The binder covers a largely helical surface of organomercurial lyase from Pseudomonadota, where leucine, methionine, valine and phenylalanine side chains lie beside cysteine-bearing loops.

Target sequence: MDKTIYSKKIAESLSSGNHPEEFATLFVTLLRQLVLGRPVSLVALDAALGWPAQKVATVLEQAPGTEYDEQGNILGLALTLRETPHVFEVEGRRLYTWCALDTLMFPVLIGKTARVASRCA

The starting design is a helical minibinder of 68 residues: MNVENLSPKDLEMLKVAKEAIERGESPRDIARLLAEYGFPPHTGISLFILEESGLIDAFREKLKEFLQ

This is the structural model for those sequences.
């Protein structure tokens, strides 16, 4: 999905979403699991959040740009295992972000030190 | 983190975000502003979370230090 189109959908979701706190809680939890350097299963997220089965999948319908692997595990949502020009290296693991601002926000959001770099695209 | 590796457009995005945060603009308004500049506005969810978690001031200081 074009990241510009995805970015507009997030802005619209913040304007009209019914459960922004649930999406926020999901997002931080997802970031914390992605920094482990592996795709994140929807089942593991439901369990980590104490949510009923399938609730993560339902909430993520508000974020159609979420990146998945062939097994349906999450590769990324702003923080990603998929290579981009924006490197986010944390705890010896190389990840990436969708934009440069993410690389500065995410260490604060997850309480971790990261090495960051961005390349001109 | 090395400022010298940022493209001019990425650096402009950071400065626009910094000024908007310093003005006290809401995450929604910051996301809209970034979209108007042609930047990806998905950062609005992250800014909302920073604000709800009481971390926006810490982020503002980090961004200010990085851009000095």
């Amino acid at each position: 999905m074009d990241k510009t189109i995805y970015s507009k959908k997030i802005a619209e979701s913040l304007s009209s979403g019914n459960h922004p706190e649930e999406f926020a809680t999901l997002f931080v939890t997802l970031l914390r699991q992605l920094v482990l350097g592996r795709p994140v299963s929807l089942v593991a997220l439901d369990a980590a959040l104490g949510w009923p089965a399938q609730k993560v999948a339902t909430v993520l319908e508000q974020a159609p740009g979420t990146e998945y692997d062939e097994q349906g595990n999450i590769l990324g949502l702003a923080l990603t295992l998929r290579e981009t020009p924006h490197v986010f290296e944390v705890e010896g693991r190389r990840l990436y972000t969708w934009c440069a601002l993410d690389t500065l926000m995410f260490p604060v959001l997850i309480g971790k030190t990261a090495r960051v770099a961005s390349r001109c695209a | 983190m090395n400022v010298e590796n940022l493209s001019p457009k990425d650096l402009e995005m950071l400065k626009v975000a910094k000024e908007a945060i310093e003005r006290g603009e809401s995450p929604r308004d910051i996301a809209r502003l970034l979209a108007e500049y042609g930047f990806p506005p998905h950062t609005g969810i992250s800014l909302f979370i920073l604000e709800e978690s009481g971390l926006i001031d810490a982020f503002r200081e980090k961004l200010k230090e990085f851009l000095q």

All structures here are computed, and the changes in binding are estimates drawn from them that no experiment has checked. Each mutant is built on and compared with the current lead, initially the starting design. Substitutions are always in the binder.

D10L and M13L alter helix 1, where D10 rests on target A100 and M13 lies against target C99, A100 and L101. The pair is predicted to be very harmful. The mutant has no reliably modelled binding position, so its contacts are unknown. Branched leucine may fit poorly at either site, but the two effects cannot be separated.

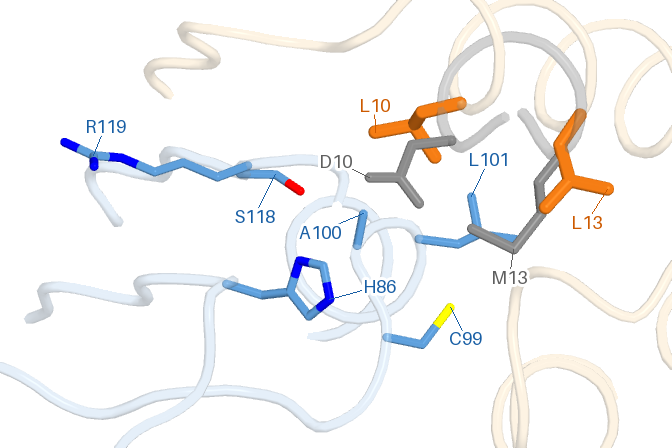
D10L and M13L near target C99, A100 and L101, with old side chains gray, new ones orange and target residues blue. Throughout, dashed lines are the polar contacts of just the one model drawn; the description keeps to bonds found in a majority of the models.

N5Q lengthens a loop residue that grazes target S118, R119 and C120. It is predicted to be harmless, with no gain, and is not kept. Glutamine still brushes S118 and C120, and such a marginal contact probably contributes little with either amide.

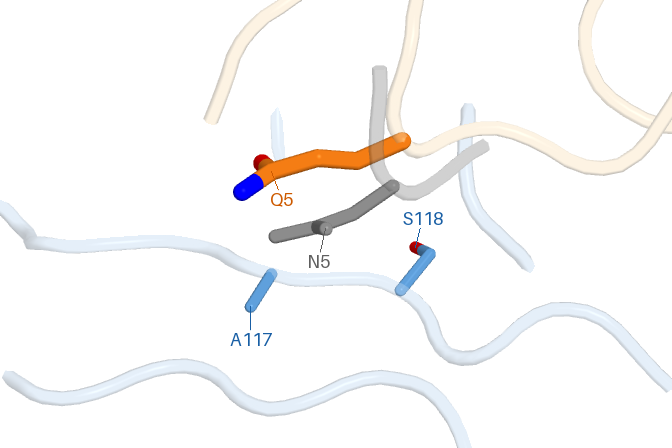
N5Q beside target A117 and S118.

L34F enlarges a helix 2 residue that just reaches target L101, while T43Q changes a helix 3 residue seated on target L101 and M105. Expected affinity stays about the same, and the lead stands. F34 now presses on L101 and Q43 keeps both partners, but binder H42 loses target C99. The gain and loss may offset each other.

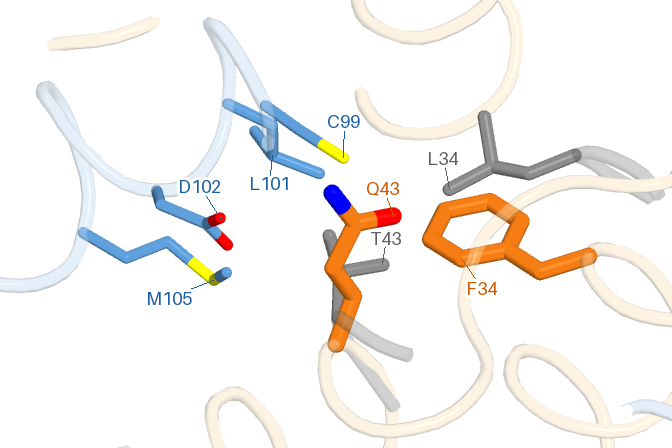
L34F and T43Q around target C99, L101, D102 and M105.

L63Y puts a phenol ring in helix 4, where leucine makes glancing contact with target L104. This is expected to reduce affinity. No dependable model of the complex emerges, but tyrosine may be too bulky or polar for the space.

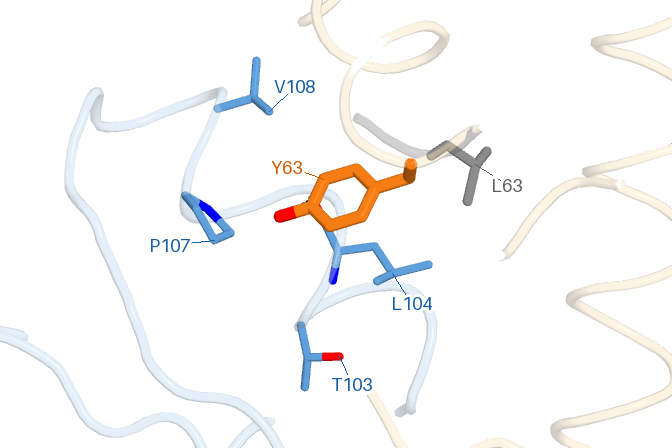
L63Y near target T103, L104, P107 and V108.

A58E and F66T also lie in helix 4. A58 has no consistent target contact, and F66 leans on target L104. The pair is predicted to be helpful and becomes the current lead. E58 skims target V108 and T66 stays on L104, while binder R28 loses its hydrogen bond to the backbone of target L14. These contacts do not explain the gain, though an aromatic ring seems unnecessary at 66.

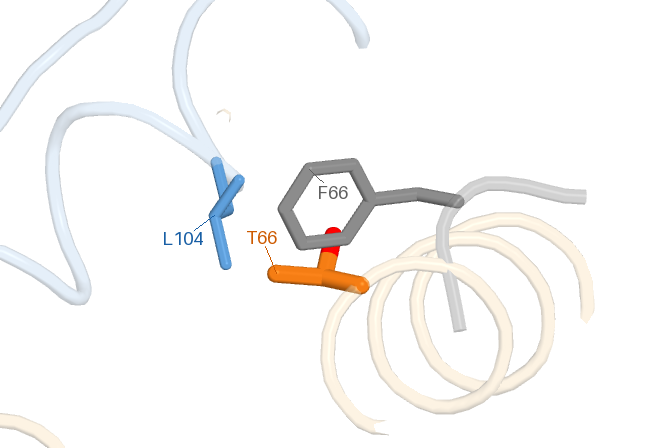
F66T next to target L104.

P8A replaces a helix 1 proline that lightly touches target C120. The prediction is neutral, so proline stays. A8 makes no lasting contact, and binder T66 slips off target L104, suggesting that neither contact matters much.

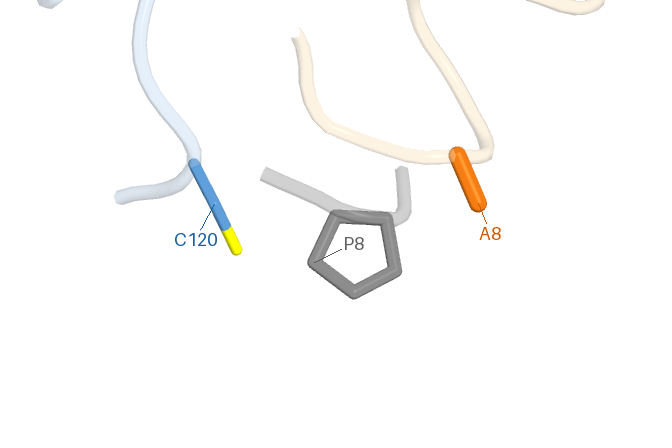
P8A beside target C120.

T43D and F48Y change helix 3, where T43 meets target L101 and M105 and, in this lead, F48 meets target L14. The pair is predicted to be harmless but is not adopted. D43 keeps its partners while bringing a negative charge close to target D102, and Y48 lies on target P20 and A24. Any repulsion may be mild or balanced by the tyrosine.

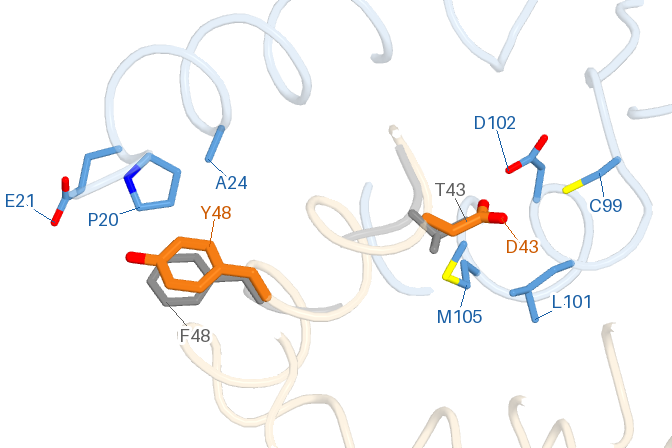
T43D and F48Y near target P20, A24, L101, D102 and M105, with the old binder overlaid on the new pose.

D10E adds a methylene to the helix 1 aspartate that sits on target A100. It is expected to reduce affinity. E10 retains A100 and hydrogen-bonds to target H86. Binder M1 also reaches A100 and binder R28 regains its bond to target L14, but binder S7 leaves target C120. The added contacts may not repay the cost of accommodating a longer, more flexible acid.

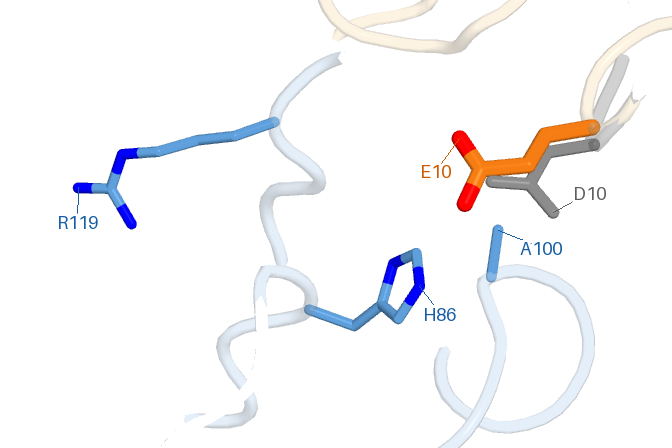
D10E near target H86, A100 and R119, with the old binder overlaid on the new pose.

L55E and F59Y add polarity to helix 4, where L55 touches target V108 and F59 spans target L101, L104 and M105. The mutant is predicted to be very harmful and cannot be placed on the target with confidence. Burying a carboxylate or hydroxyl against this nonpolar patch probably strips away water without supplying a new partner, though either substitution could be responsible.

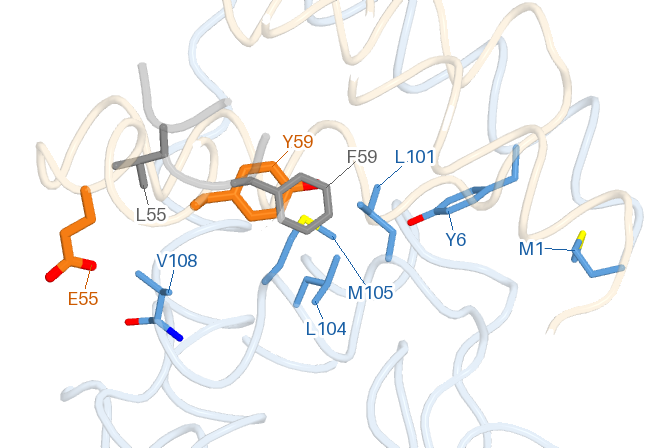
L55E and F59Y among target Y6, L101, L104, M105 and V108.

L14R replaces a helix 1 leucine lying on target L101 and L104, and L47Q a helix 3 leucine lying on target M105. Together they are expected to reduce affinity sharply. The bound arrangement is again uncertain. A charge and an amide are plausibly poor replacements for leucines on this greasy surface, and might also disturb the binder's own core.

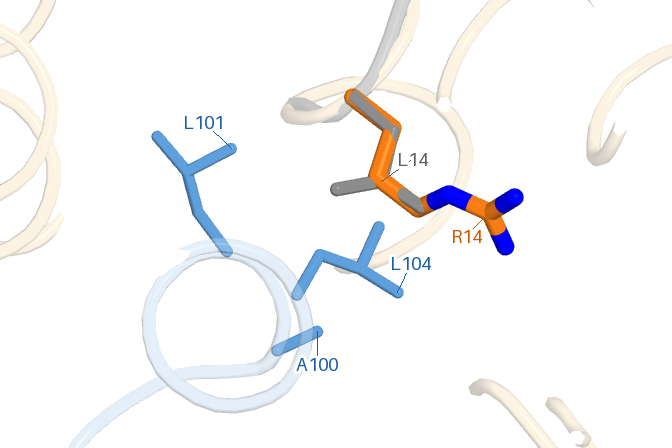
L14R near target A100, L101 and L104, with the mutant overlaid on the earlier pose.

D10E returns together with E52D. D10 contacts target A100, whereas E52 in helix 3 has no regular target partner. The combination is predicted to be very harmful. E10 bonds to target H86 but leaves A100, and D52 makes no stable contact. Binder M13 and H42 both lose target C99, and binder I45 loses target F27. Since D10E alone costs less, shortening residue 52 probably adds to the damage, perhaps by shifting how the binder sits.

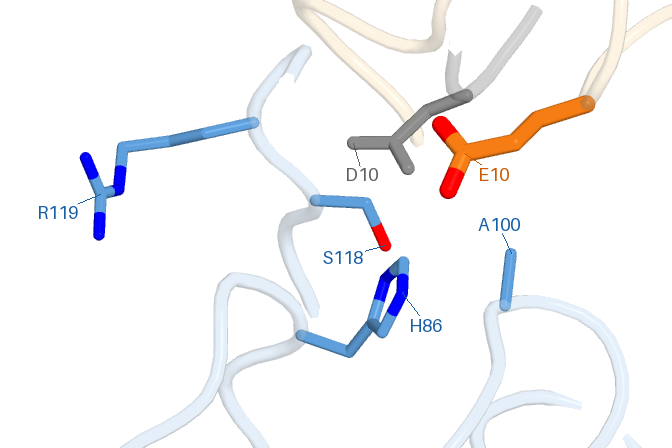
D10E beside target H86, A100, S118 and R119.

S53A removes a helix 3 hydroxyl with no persistent target contact, and T66K puts a charge where threonine meets target L104. A large drop in affinity is expected. A53 remains clear of the target and K66 still lies on L104, so the contacts leave the result unexplained. Lysine's charge beside a nonpolar patch is one possible cause.

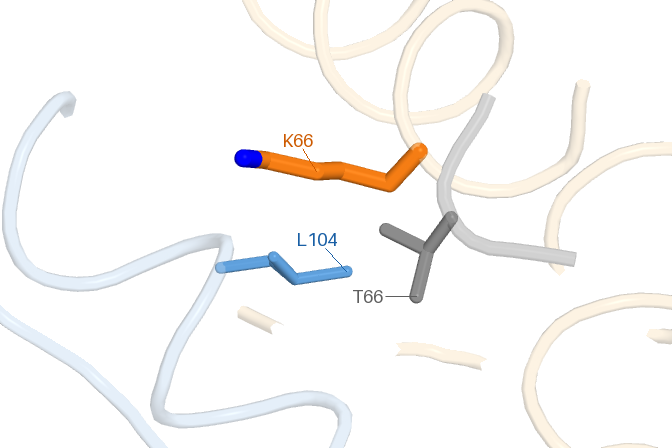
T66K next to target L104.

E58Q neutralizes the helix 4 glutamate at the fringe of target V108. It is predicted to be harmless, and the lead is unchanged. Q58 makes the same faint contact, suggesting that the negative charge is unimportant here.

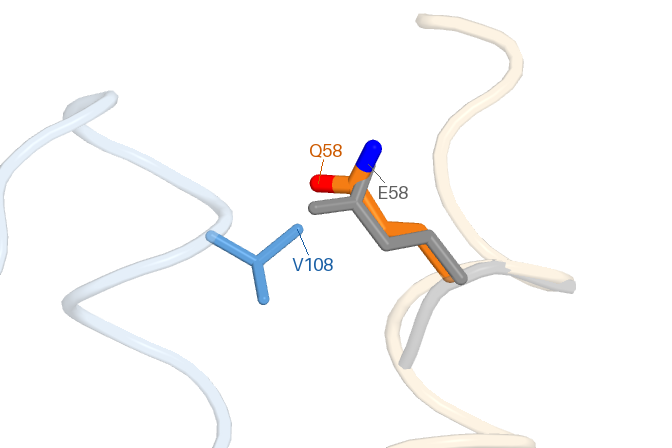
E58Q near target V108, with the old binder overlaid on the new pose.

F59L trims the helix 4 side chain that covers target L101, L104 and M105. It is expected to enhance affinity greatly and joins A58E and F66T in the current lead. L59 keeps L104 and M105 but gives up L101, and binder L63 takes over from T66 against L104. A smaller side chain that is still hydrophobic may let the helix settle more comfortably on the target.

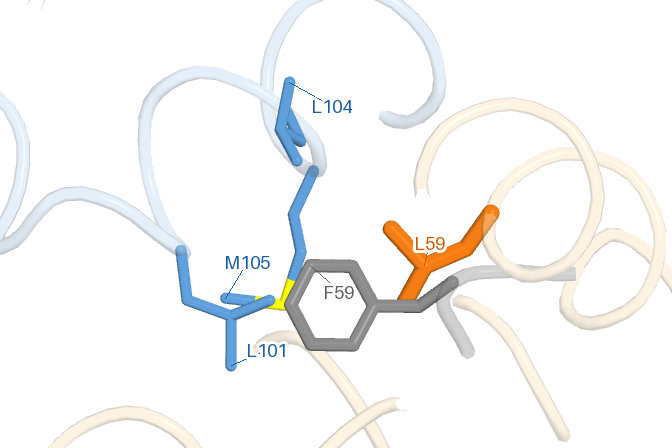
F59L against target L101, L104 and M105.

S7L and P41N alter two loops, where binder S7 touches target C120 and binder P41 touches the target's own S7. Predicted affinity hardly moves, and neither is kept. L7 stays on C120 and N41 disengages, while binder I49 and S53 pick up target I10 and K9, respectively. Both loop positions appear tolerant.

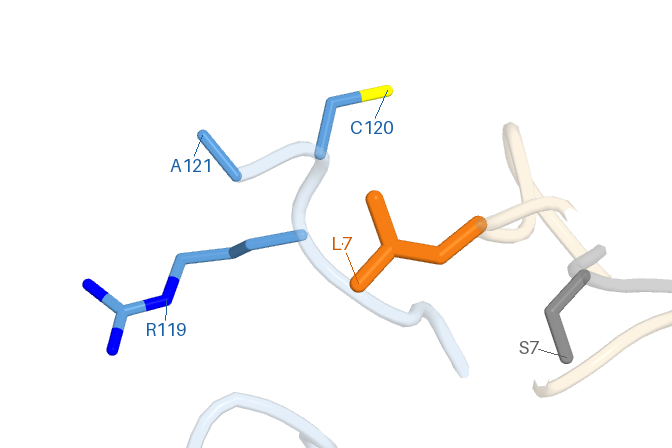
S7L beside target R119, C120 and A121.

T43L and L59M change two residues that share target M105, with T43 also on target L101 and L59 on target L104. The pair is predicted to be harmful. L43 trades M105 for target C99, and M59 keeps both partners, but binder L63 comes off L104. Either the bulkier leucine or the longer methionine could upset the fit around M105.

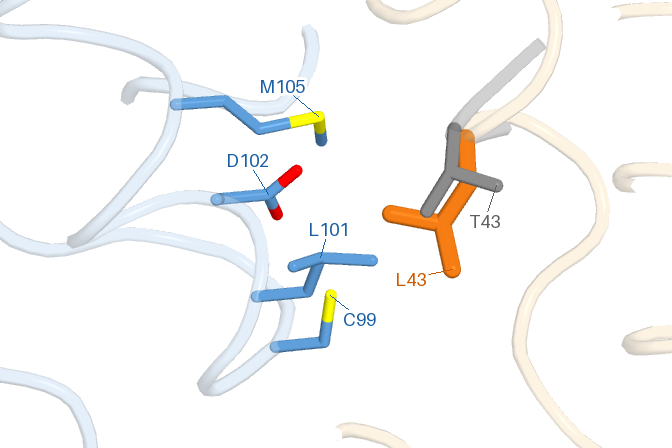
T43L among target C99, L101, D102 and M105.

P41A and F48A shrink the loop proline on target S7 and the helix 3 ring that now rests on target P20 and A24. They are predicted to be harmless, without displacing the lead. A41 holds its contact, A48 no longer reaches the target, and binder I45 loses A24. The ring therefore seems dispensable.

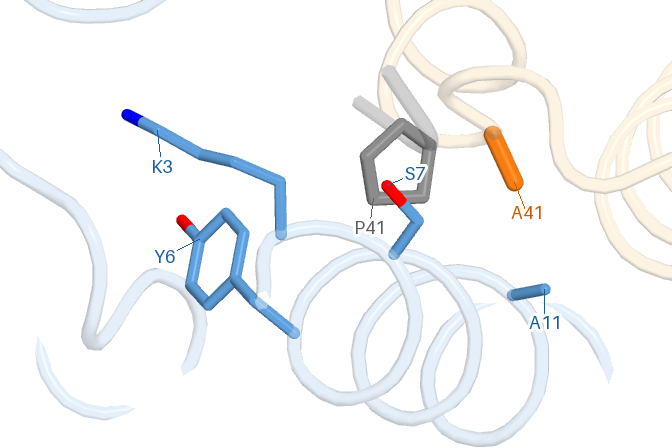
P41A near target K3, Y6, S7 and A11.

A31S changes a helix 2 residue with no settled target contact, and E58V replaces the helix 4 glutamate, which in this lead lies against target V108. The pair is predicted to be helpful and is carried forward. S31 stays off the target, V58 meets target Y6, and binder I49 and S53 gain target I10 and K9, respectively. Valine against the aromatic ring is a plausible cause, although an indirect effect of S31 cannot be excluded.

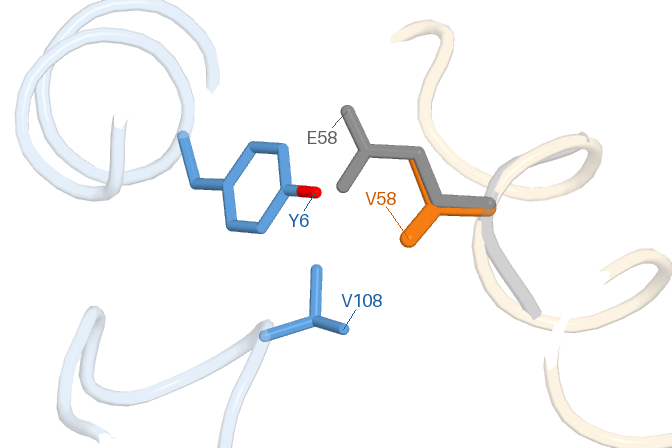
E58V near target Y6 and V108, with the old binder overlaid on the new pose.

The best design overall carries A31S, A58V, F59L and F66T. Its interface is modelled with confidence, and it is predicted to bind far better than the starting design.

Final sequence: MNVENLSPKDLEMLKVAKEAIERGESPRDISRLLAEYGFPPHTGISLFILEESGLIDVLREKLKETLQ

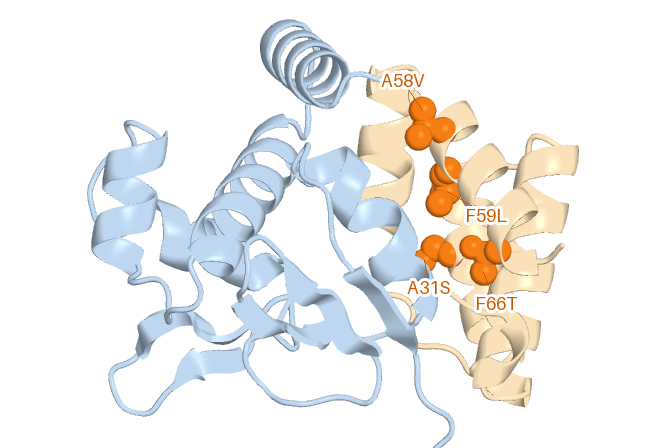
The final complex, with the target pale blue, the binder pale orange and the side chains changed from the start as orange spheres.

The predictions favor a well-fitted hydrophobic cover over target L101, L104, M105, V108 and L109, supplied by binder L14, L47, L50, L55, L59 and L63. Alongside it, binder I45 and I49 cover the target helix bearing F23, A24, F27 and V28, and binder H42 hydrogen-bonds to target D102. The clearest single preference is leucine over phenylalanine at binder position 59. Aspartate is favored over glutamate at 10 and leucine over tyrosine at 63, while valine at 58 and threonine at 66 have support only from paired substitutions. Binder positions 5, 7, 8, 41 and 48 look tolerant.

On the evidence of double mutants, the predictions disfavor charged or polar replacements at binder positions 14, 47, 55 and 59, and call for caution with M13L, T43L, E52D, S53A, L59M and T66K. Across this surface, they favor nonpolar side chains of suitable size over added bulk or an extra hydrogen bond.